# A helical minibinder against a TonB C-terminal domain

An exposed proline sat on a strand of the target, a TonB C-terminal domain-containing protein from Betaproteobacteria. With a nearby leucine and isoleucine it formed a hydrophobic patch, bordered by charged side chains and a loop. All structures and binding effects described here were computed, and none was measured.

Target sequence: MPVVGARFDADYLRNPSPVYPSASRRLGEEGRVILRVTVSAEGLPERVEIKQTSGFRRLDEAARAAVERWRFVAARRGATAIESSVLVPLQFNLQN

Starting binder, 78 residues: SAEELIQKIKELLKNGIPQDSPEVISLAQSLFNQAFIALEGDDKKQKIVIDFWFALMNPKSSSEEIIKALDKVEKALQ

Computed backbone of the complex, before any changes:
Amino acid sequence: MPVVGARFDADYLRNPSPVYPSASRRLGEEGRVILRVTVSAEGLPERVEIKQTSGFRRLDEAARAAVERWRFVAARRGATAIESSVLVPLQFNLQN
Amino acid sequence: SAEELIQKIKELLKNGIPQDSPEVISLAQSLFNQAFIALEGDDKKQKIVIDFWFALMNPKSSSEEIIKALDKVEKALQ
């Protein structure tokens, strides 16, 4: 049976980007973090884990803090919303 | 399958569908999840998948650049 995975980046979800930590800006820290998010059938982030670190704990935690406030479109098996896991890639760079 | 997702994304882009359209983004999220997991243990190939995602999210990327990134993902999955 086909499963449609959870979604997070549609404009109507209004999921704001992480806040760049000020200490990280001063230190020039940049990177990409991959989070694994357990998304409930209601579209809420039940658990947010670091799947791949950016190499900087401040960036990793900024990403987690943002995603913990996000809303998702829940995964579906057919017409039924289900709990699922989705990977969320985030990037911190100091270029405008 | 990941291969099917790659071909669908390529077709949409070649037909002029915007890279930021809901249909393209949805397929790309599915592709990212499947390919990243499938390539666990191979950091170099996983980076190719990550590079594809951020190329797609960059509004300055051309369709040609995104298709080339998809070709690299396809090759990494072989």
């Amino acid at each position: 049976m086909p499963v449609v995975g959870a979604r997070f980046d549609a404009d109507y979800l209004r999921n704001p980007s992480p806040v760049y930590p000020s200490a990280s800006r001063r230190l020039g820290e940049e990177g990409r973090v991959i989070l694994r998010v357990t998304v409930s059938a209601e579209g809420l982030p039940e658990r947010v884990e670091i799947k791949q670190t950016s190499g900087f704990r401040r960036l990793d935690e900024a990403a987690r803090a943002a995603v913990e406030r996000w809303r998702f479109v829940a995964a579906r098996r057919g017409a039924t919303a289900i709990e699922s896991s989705v990977l969320v890639p985030l990037q911190f760079n100091l270029q405008n | 399958s990941a291969e099917e997702l790659i071909q669908k994304i390529k077709e949409l882009l070649k037909n002029g569908i915007p890279q930021d359209s809901p249909e393209v983004i949805s397929l790309a999220q599915s592709l990212f999840n499947q390919a990243f997991i499938a390539l666990e243990g191979d950091d170099k190939k996983q980076k190719i998948v990550i590079d594809f995602w951020f190329a797609l999210m960059n509004p300055k990327s051309s369709s040609e650049e995104i298709i080339k990134a998809l070709d690299k993902v396809e090759k990494a999955l072989q």

Binder helices 2 and 3 covered this patch, made of target P89, L87 and I34. Each step altered the template, meaning the best design so far, and was compared with it. Residues belong to the binder unless marked as the target's.

## Helix 2 and the target loop

Step 1 substituted I to Y at position 25. Predicted affinity, with the template as reference, decreased. Both side chains rested against target D9, so the contacts did not explain the loss. I25 stayed.

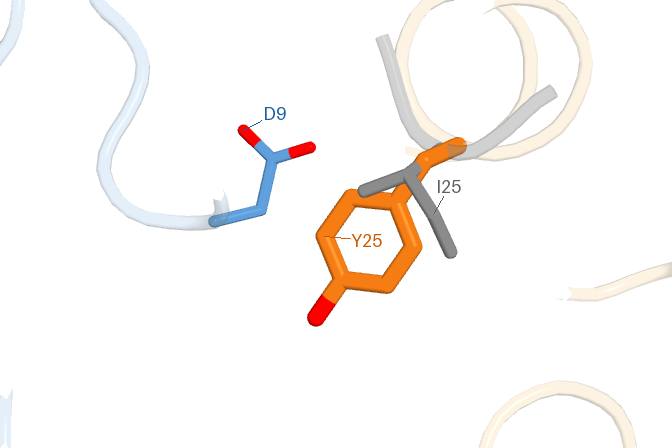
I to Y at position 25 beside target D9, with the old side chain gray, the new one orange and the target blue. Each close-up shows one of several predicted models, with close polar atoms joined by dashes; the text follows the consensus of the predictions, so the two can differ.

Step 2 combined S to W at position 26, Q to D at position 29 and F to W at position 54. With these, affinity was predicted to fall sharply. In the template, S26 grazed target R7, Q29 lay against target R7 and F8, and F54 covered target R32, P89, L90 and Q91. The variant could not be placed reliably on the target. The bulky indoles may have crowded the interface, but no single substitution could be blamed.

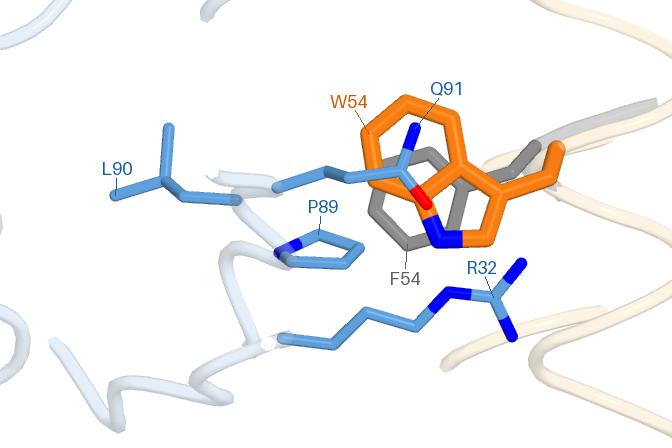
F to W at position 54, overlaid on the earlier design's pose, with target R32, P89, L90 and Q91.

Step 3 substituted I to E at position 25. The computed effect on binding was negative. Glutamate kept the contact with target D9 but brought one carboxylate close to another, a plausible cost at this position. The substitution was dropped.

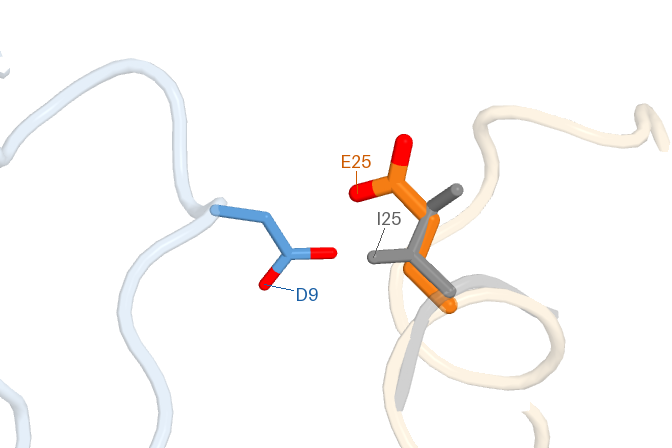
I to E at position 25, with target D9.

Step 4 substituted Q to E at position 29. Predicted affinity was maintained. E29 still lay against target R7 and F8, and also reached target D9, hydrogen bonding to its backbone. Repulsion from that aspartate may have cancelled the gain, and the template kept Q29.

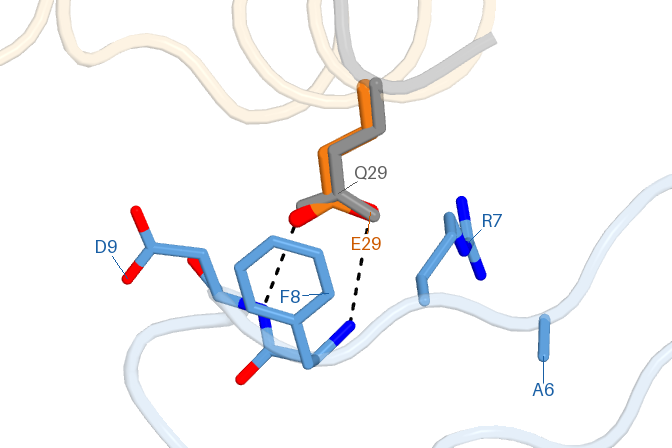
Q to E at position 29, with target A6, R7, F8 and D9.

## The strand face and its rim

Step 5 combined F to L at position 36, I to L at position 50 and F to I at position 54. A binder carrying these was expected to lose much of its affinity. F36 had covered target I34, K51 and L87, I50 had met target R32 and I34, and F54 had lain over the surface around target P89. No dependable binding geometry emerged. Smaller branched side chains perhaps could not replace the flat rings, though their separate effects were unresolved.

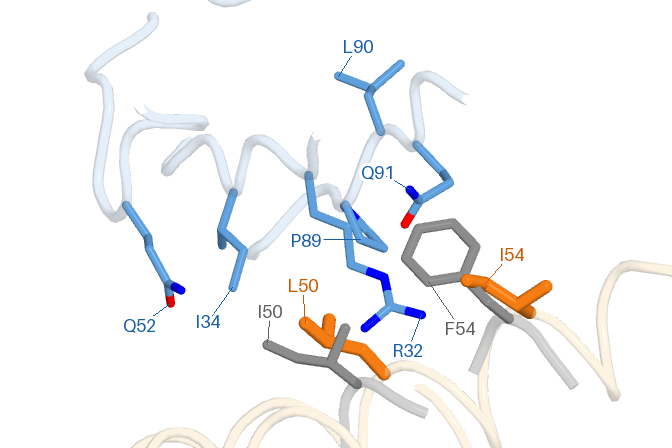
F to I at position 54 and I to L at position 50, with target R32, I34, Q52, P89, L90 and Q91.

Step 6 substituted E to Y at position 40, in the loop after helix 2. The modelled effect on binding was strongly negative. A salt bridge to target K51 gave way to simple contact with that lysine. The lost charge may have contributed, as may a bulky ring in the loop, and the contacts could not separate the two. E40 stayed.

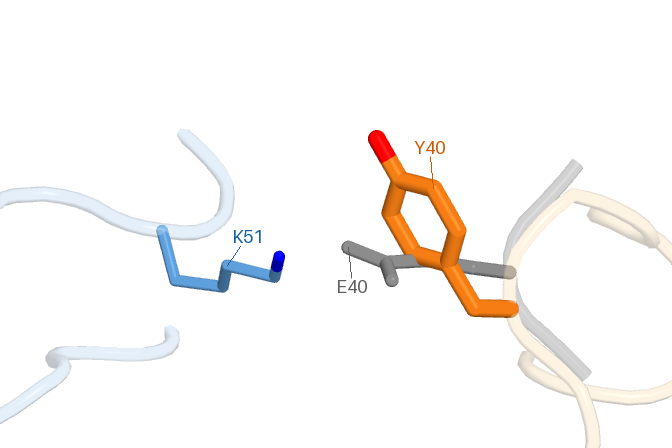
E to Y at position 40, with target K51.

Step 7 substituted Q to H at position 46, in helix 3. Predicted affinity decreased. Glutamine had only brushed target Q52, whereas histidine formed a hydrogen bond to it. The added bond left the decline unexplained, and Q46 was retained.

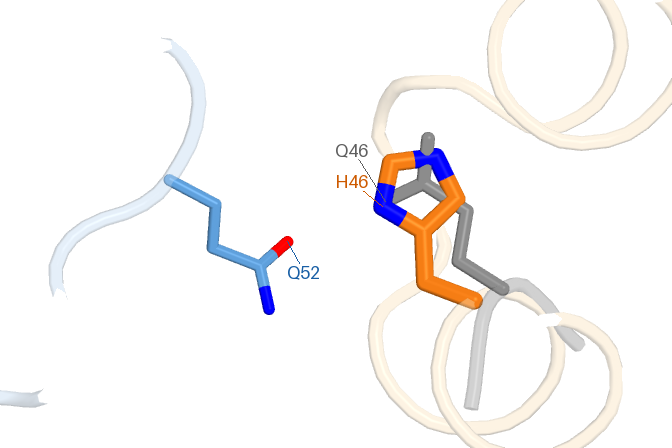
Q to H at position 46, with target Q52.

Step 8 substituted W to Y at position 53, also in helix 3. With tyrosine there, affinity was predicted to rise. Tryptophan had touched target F8 and P89, while tyrosine touched only the proline. The smaller ring may have fitted more comfortably, although no new contact accounted for the gain. Y53 entered the template.

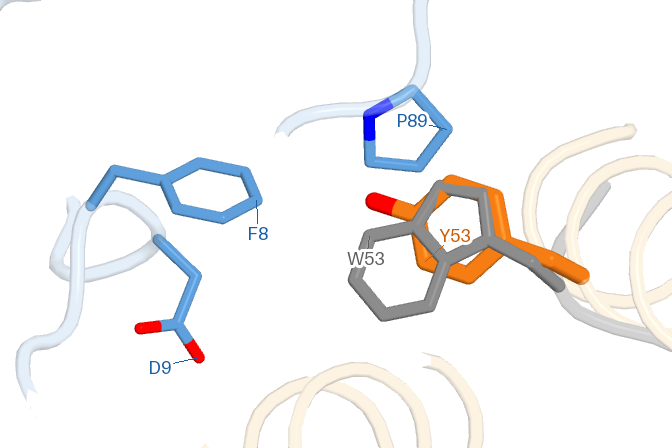
W to Y at position 53, with target F8, D9 and P89.

Step 9 substituted F to L at position 54. The computed effect on binding was severely negative. Phenylalanine had spanned target R32, P89, L90 and Q91, and the leucine variant had no trustworthy placement. A flat ring can lie against both proline and arginine, so shape probably mattered beyond hydrophobicity. F54 stayed.

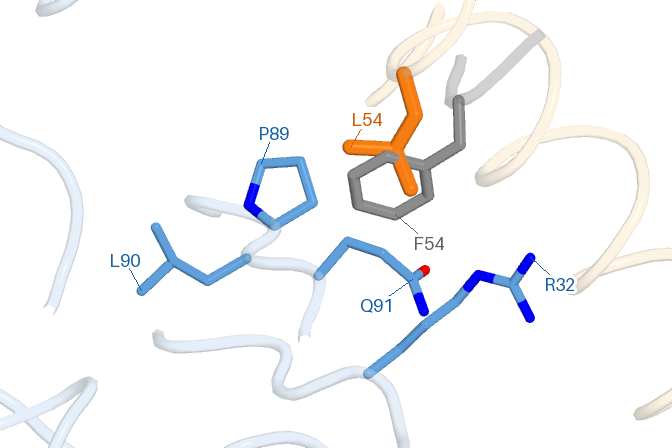
F to L at position 54, with target R32, P89, L90 and Q91.

## The binder's outer surface and helix 2

Step 10 substituted D to S at position 20, in the loop before helix 2. Predicted affinity was maintained. Neither residue made lasting contact with the target, which probably explained why removing the charge mattered little. The template was unchanged.

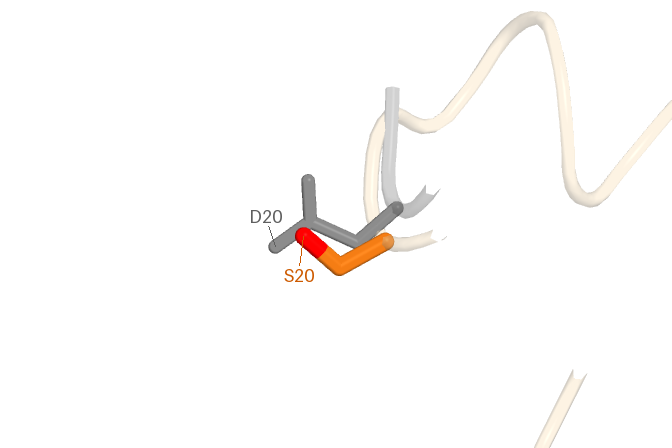
D to S at position 20, with no target residue close enough to draw.

Step 11 substituted E to D at position 4, in helix 1. With aspartate there, affinity was expected to hold steady. The side chain became shorter but kept its charge, and neither version engaged the target consistently. E4 remained.

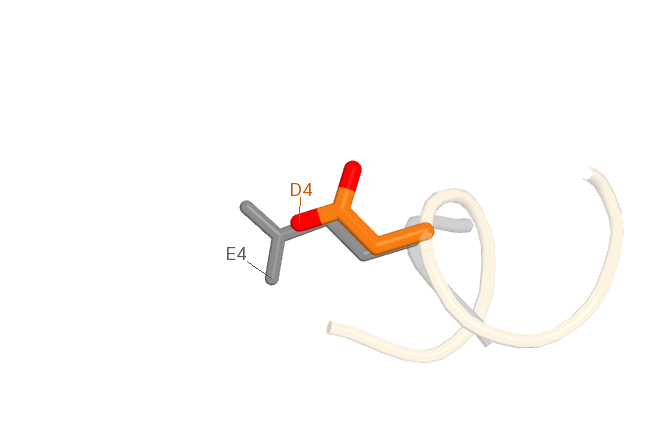
E to D at position 4, with no target residue within drawing range.

Step 12 substituted F to V at position 32, in helix 2. The modelled effect on binding was strongly negative. F32 had reached target I34, L87 and P89, but valine reached only the leucine, and the binder shifted. N33 lost its contact and backbone hydrogen bond with target L87, and Q29 left target F8. Y53 now touched target L87 and bonded to its backbone, and I50 met target Q52, but these gains evidently did not compensate. The template kept F32.

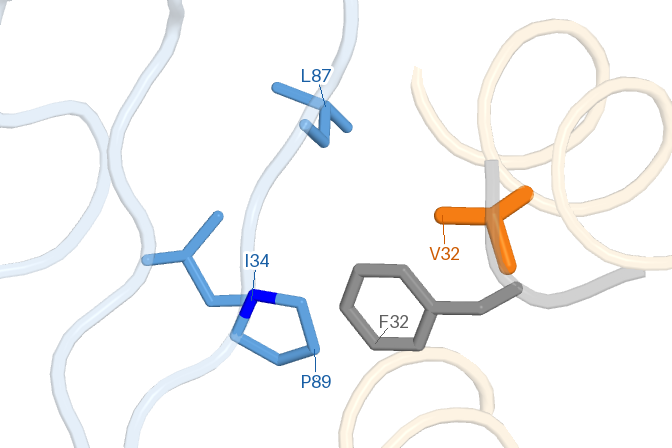
F to V at position 32, with target I34, L87 and P89.

Step 13 substituted I to K at position 25. Predicted affinity stayed near the template's. Contact with target D9 was exchanged for a salt bridge to target D11. Exposed ion pairs often yield little because water already solvates both charges well, which may have applied here. I25 remained.

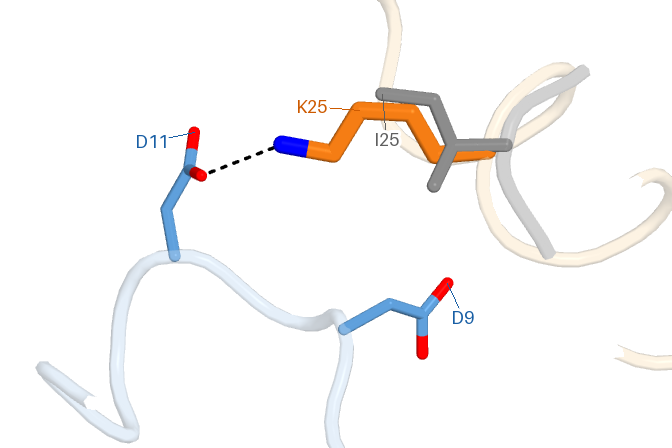
I to K at position 25, with target D9 and D11.

Step 14 substituted Q to I at position 29. A binder carrying it was predicted to keep about the same affinity. In the current template, Q29 touched target R7 and F8 and hydrogen bonded to the backbone of target A6. Isoleucine instead lay against target F8 and D9, an apparently even trade that left the template unchanged.

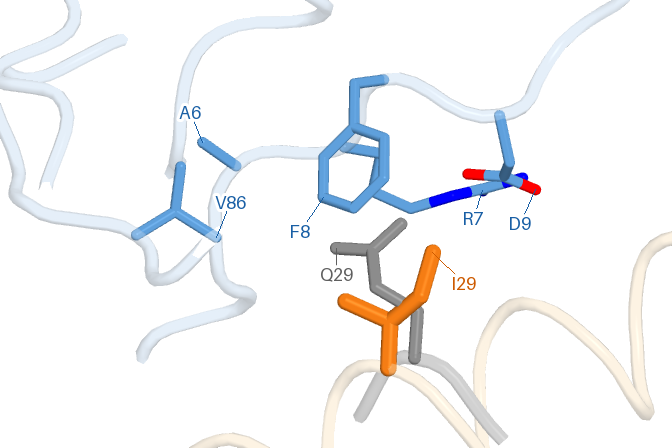
Q to I at position 29, with target A6, R7, F8, D9 and V86.

Step 15 substituted F to L at position 32. The computed effect on binding was strongly negative. Leucine retained only target P89, and both N33 and I37 stopped resting against target L87. Like valine, it seemed unable to fill the ring's place and keep its neighbours seated, and it was discarded.

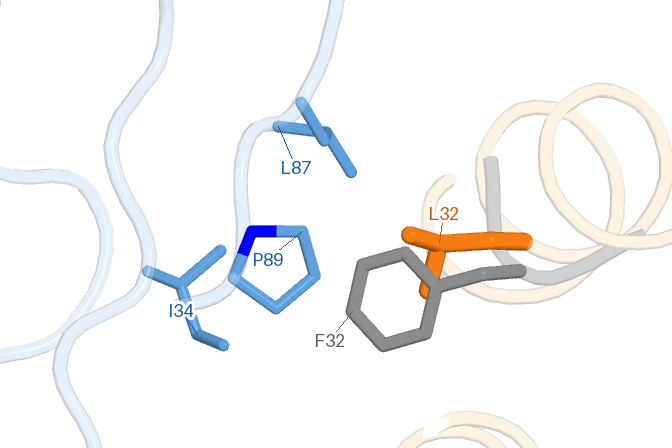
F to L at position 32, with target I34, L87 and P89.

## Helix 2 from the target loop to the strands

Step 16 combined I to A at position 25, Q to H at position 29 and F to N at position 36. Predicted affinity decreased greatly. A25 scarcely reached target D9, H29 lay against target F8 and D9 without glutamine's backbone bond, and N36 kept target L87 but lost target I34 and K51. F32 also parted from target I34, I37 from target L87, and E40 from its salt bridge with target K51. A polar amide may have suited the hydrophobic patch poorly, but its effect was not isolated.

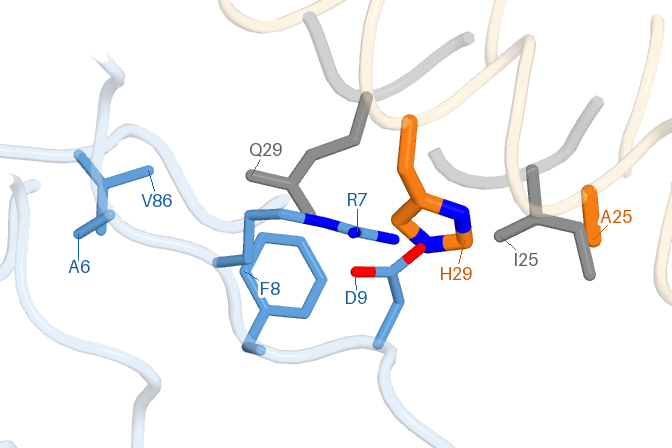
Q to H at position 29 and I to A at position 25, with target A6, R7, F8, D9 and V86.

Step 17 combined Q to I at position 29, N to Q at position 33 and A to T at position 55. With these, affinity was predicted to rise. I29 again traded target A6 and R7 for target D9 while keeping target F8. Q33, a methylene longer than asparagine, preserved the contact and backbone hydrogen bond with target L87. Position 55, in helix 3, had no persistent target contact before or after. I29 alone had been neutral, suggesting a role for the other substitutions or the combination. All three entered the template.

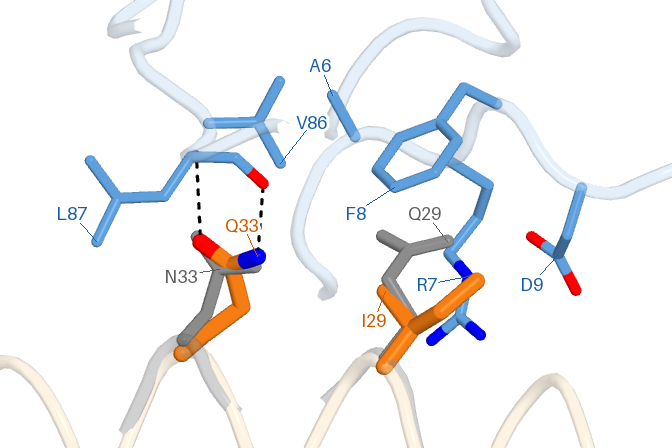
Q to I at position 29 and N to Q at position 33, with target A6, R7, F8, D9, V86 and L87.

Step 18 substituted F to W at position 32. The modelled effect on binding was strongly negative. Tryptophan kept target L87 and P89 but missed target I34. Since larger and smaller replacements had both fared badly, the site seemed to favor the particular shape of a phenyl ring. F32 stayed.

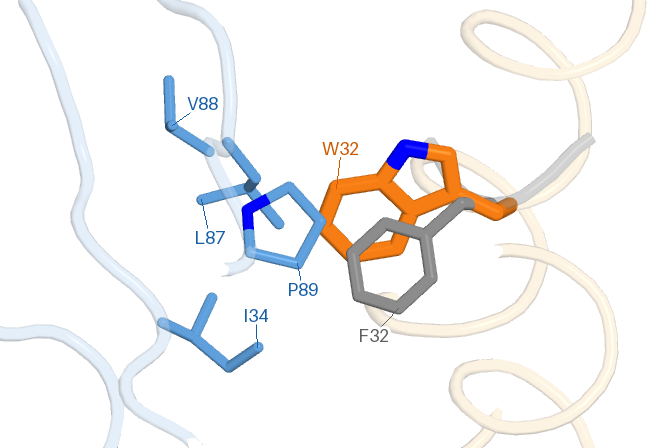
F to W at position 32, with target I34, L87, V88 and P89.

Step 19 substituted F to M at position 36. Predicted affinity was maintained. Methionine kept target L87 but lost target I34 and K51, while Q33 gained target V86. As in step 16, F32 left target I34, I37 left target L87, and the E40 salt bridge opened. Those losses were therefore not always costly, and the broken bridge alone probably did not explain step 6. A flexible hydrophobic side chain may have sufficed here, but the template kept F36.

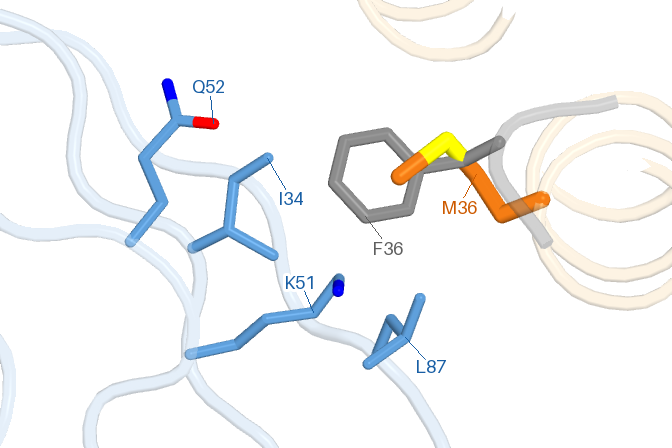
F to M at position 36, with target I34, K51, Q52 and L87.

## The whole interface

The best design came from step 17. It carried W to Y at position 53, Q to I at position 29, N to Q at position 33 and A to T at position 55. Its predicted binding was far better than the starting binder's, and its interface was modelled with confidence.

Final binder: SAEELIQKIKELLKNGIPQDSPEVISLAISLFQQAFIALEGDDKKQKIVIDFYFTLMNPKSSSEEIIKALDKVEKALQ

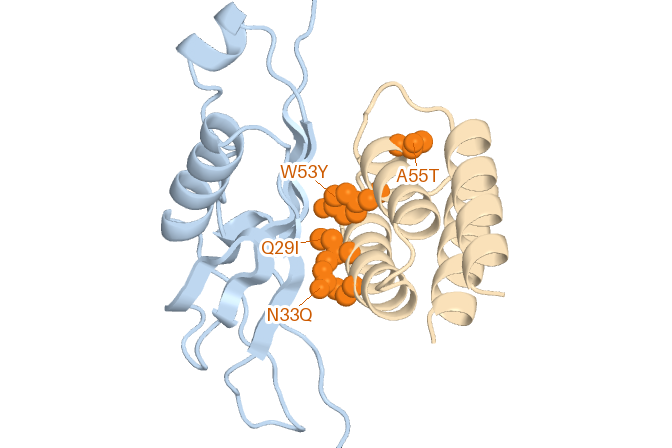
The final complex, with the target pale blue, the binder pale orange and side chains that differ from the start as orange spheres.

The predictions favored phenylalanine at position 32, over target I34, L87 and P89, and at position 54, across target R32, P89, L90 and Q91. Beside them, they preferred tyrosine to tryptophan at position 53 and accepted a sizeable hydrophobic residue, phenylalanine or methionine, at position 36. An amide at position 33 bonded to the backbone of target L87, with glutamine favored as part of a set with I29 and T55.

Around this core, the favored design kept I37 and I50 against the strands, paired E40 with target K51 and D51 with target R32, and hydrogen bonded S26 to target R7, though of these only E40 was varied alone. Near the target loop, position 25 accepted isoleucine or lysine, and position 29 accepted glutamine, glutamate or isoleucine.

The predictions argued most strongly against resizing the rings at positions 32 and 54 or placing tyrosine at position 40. They also disfavored tyrosine or glutamate at position 25 and histidine at position 46. Overall, they rewarded aromatic fit around the target's proline more than an extra polar bond at the rim.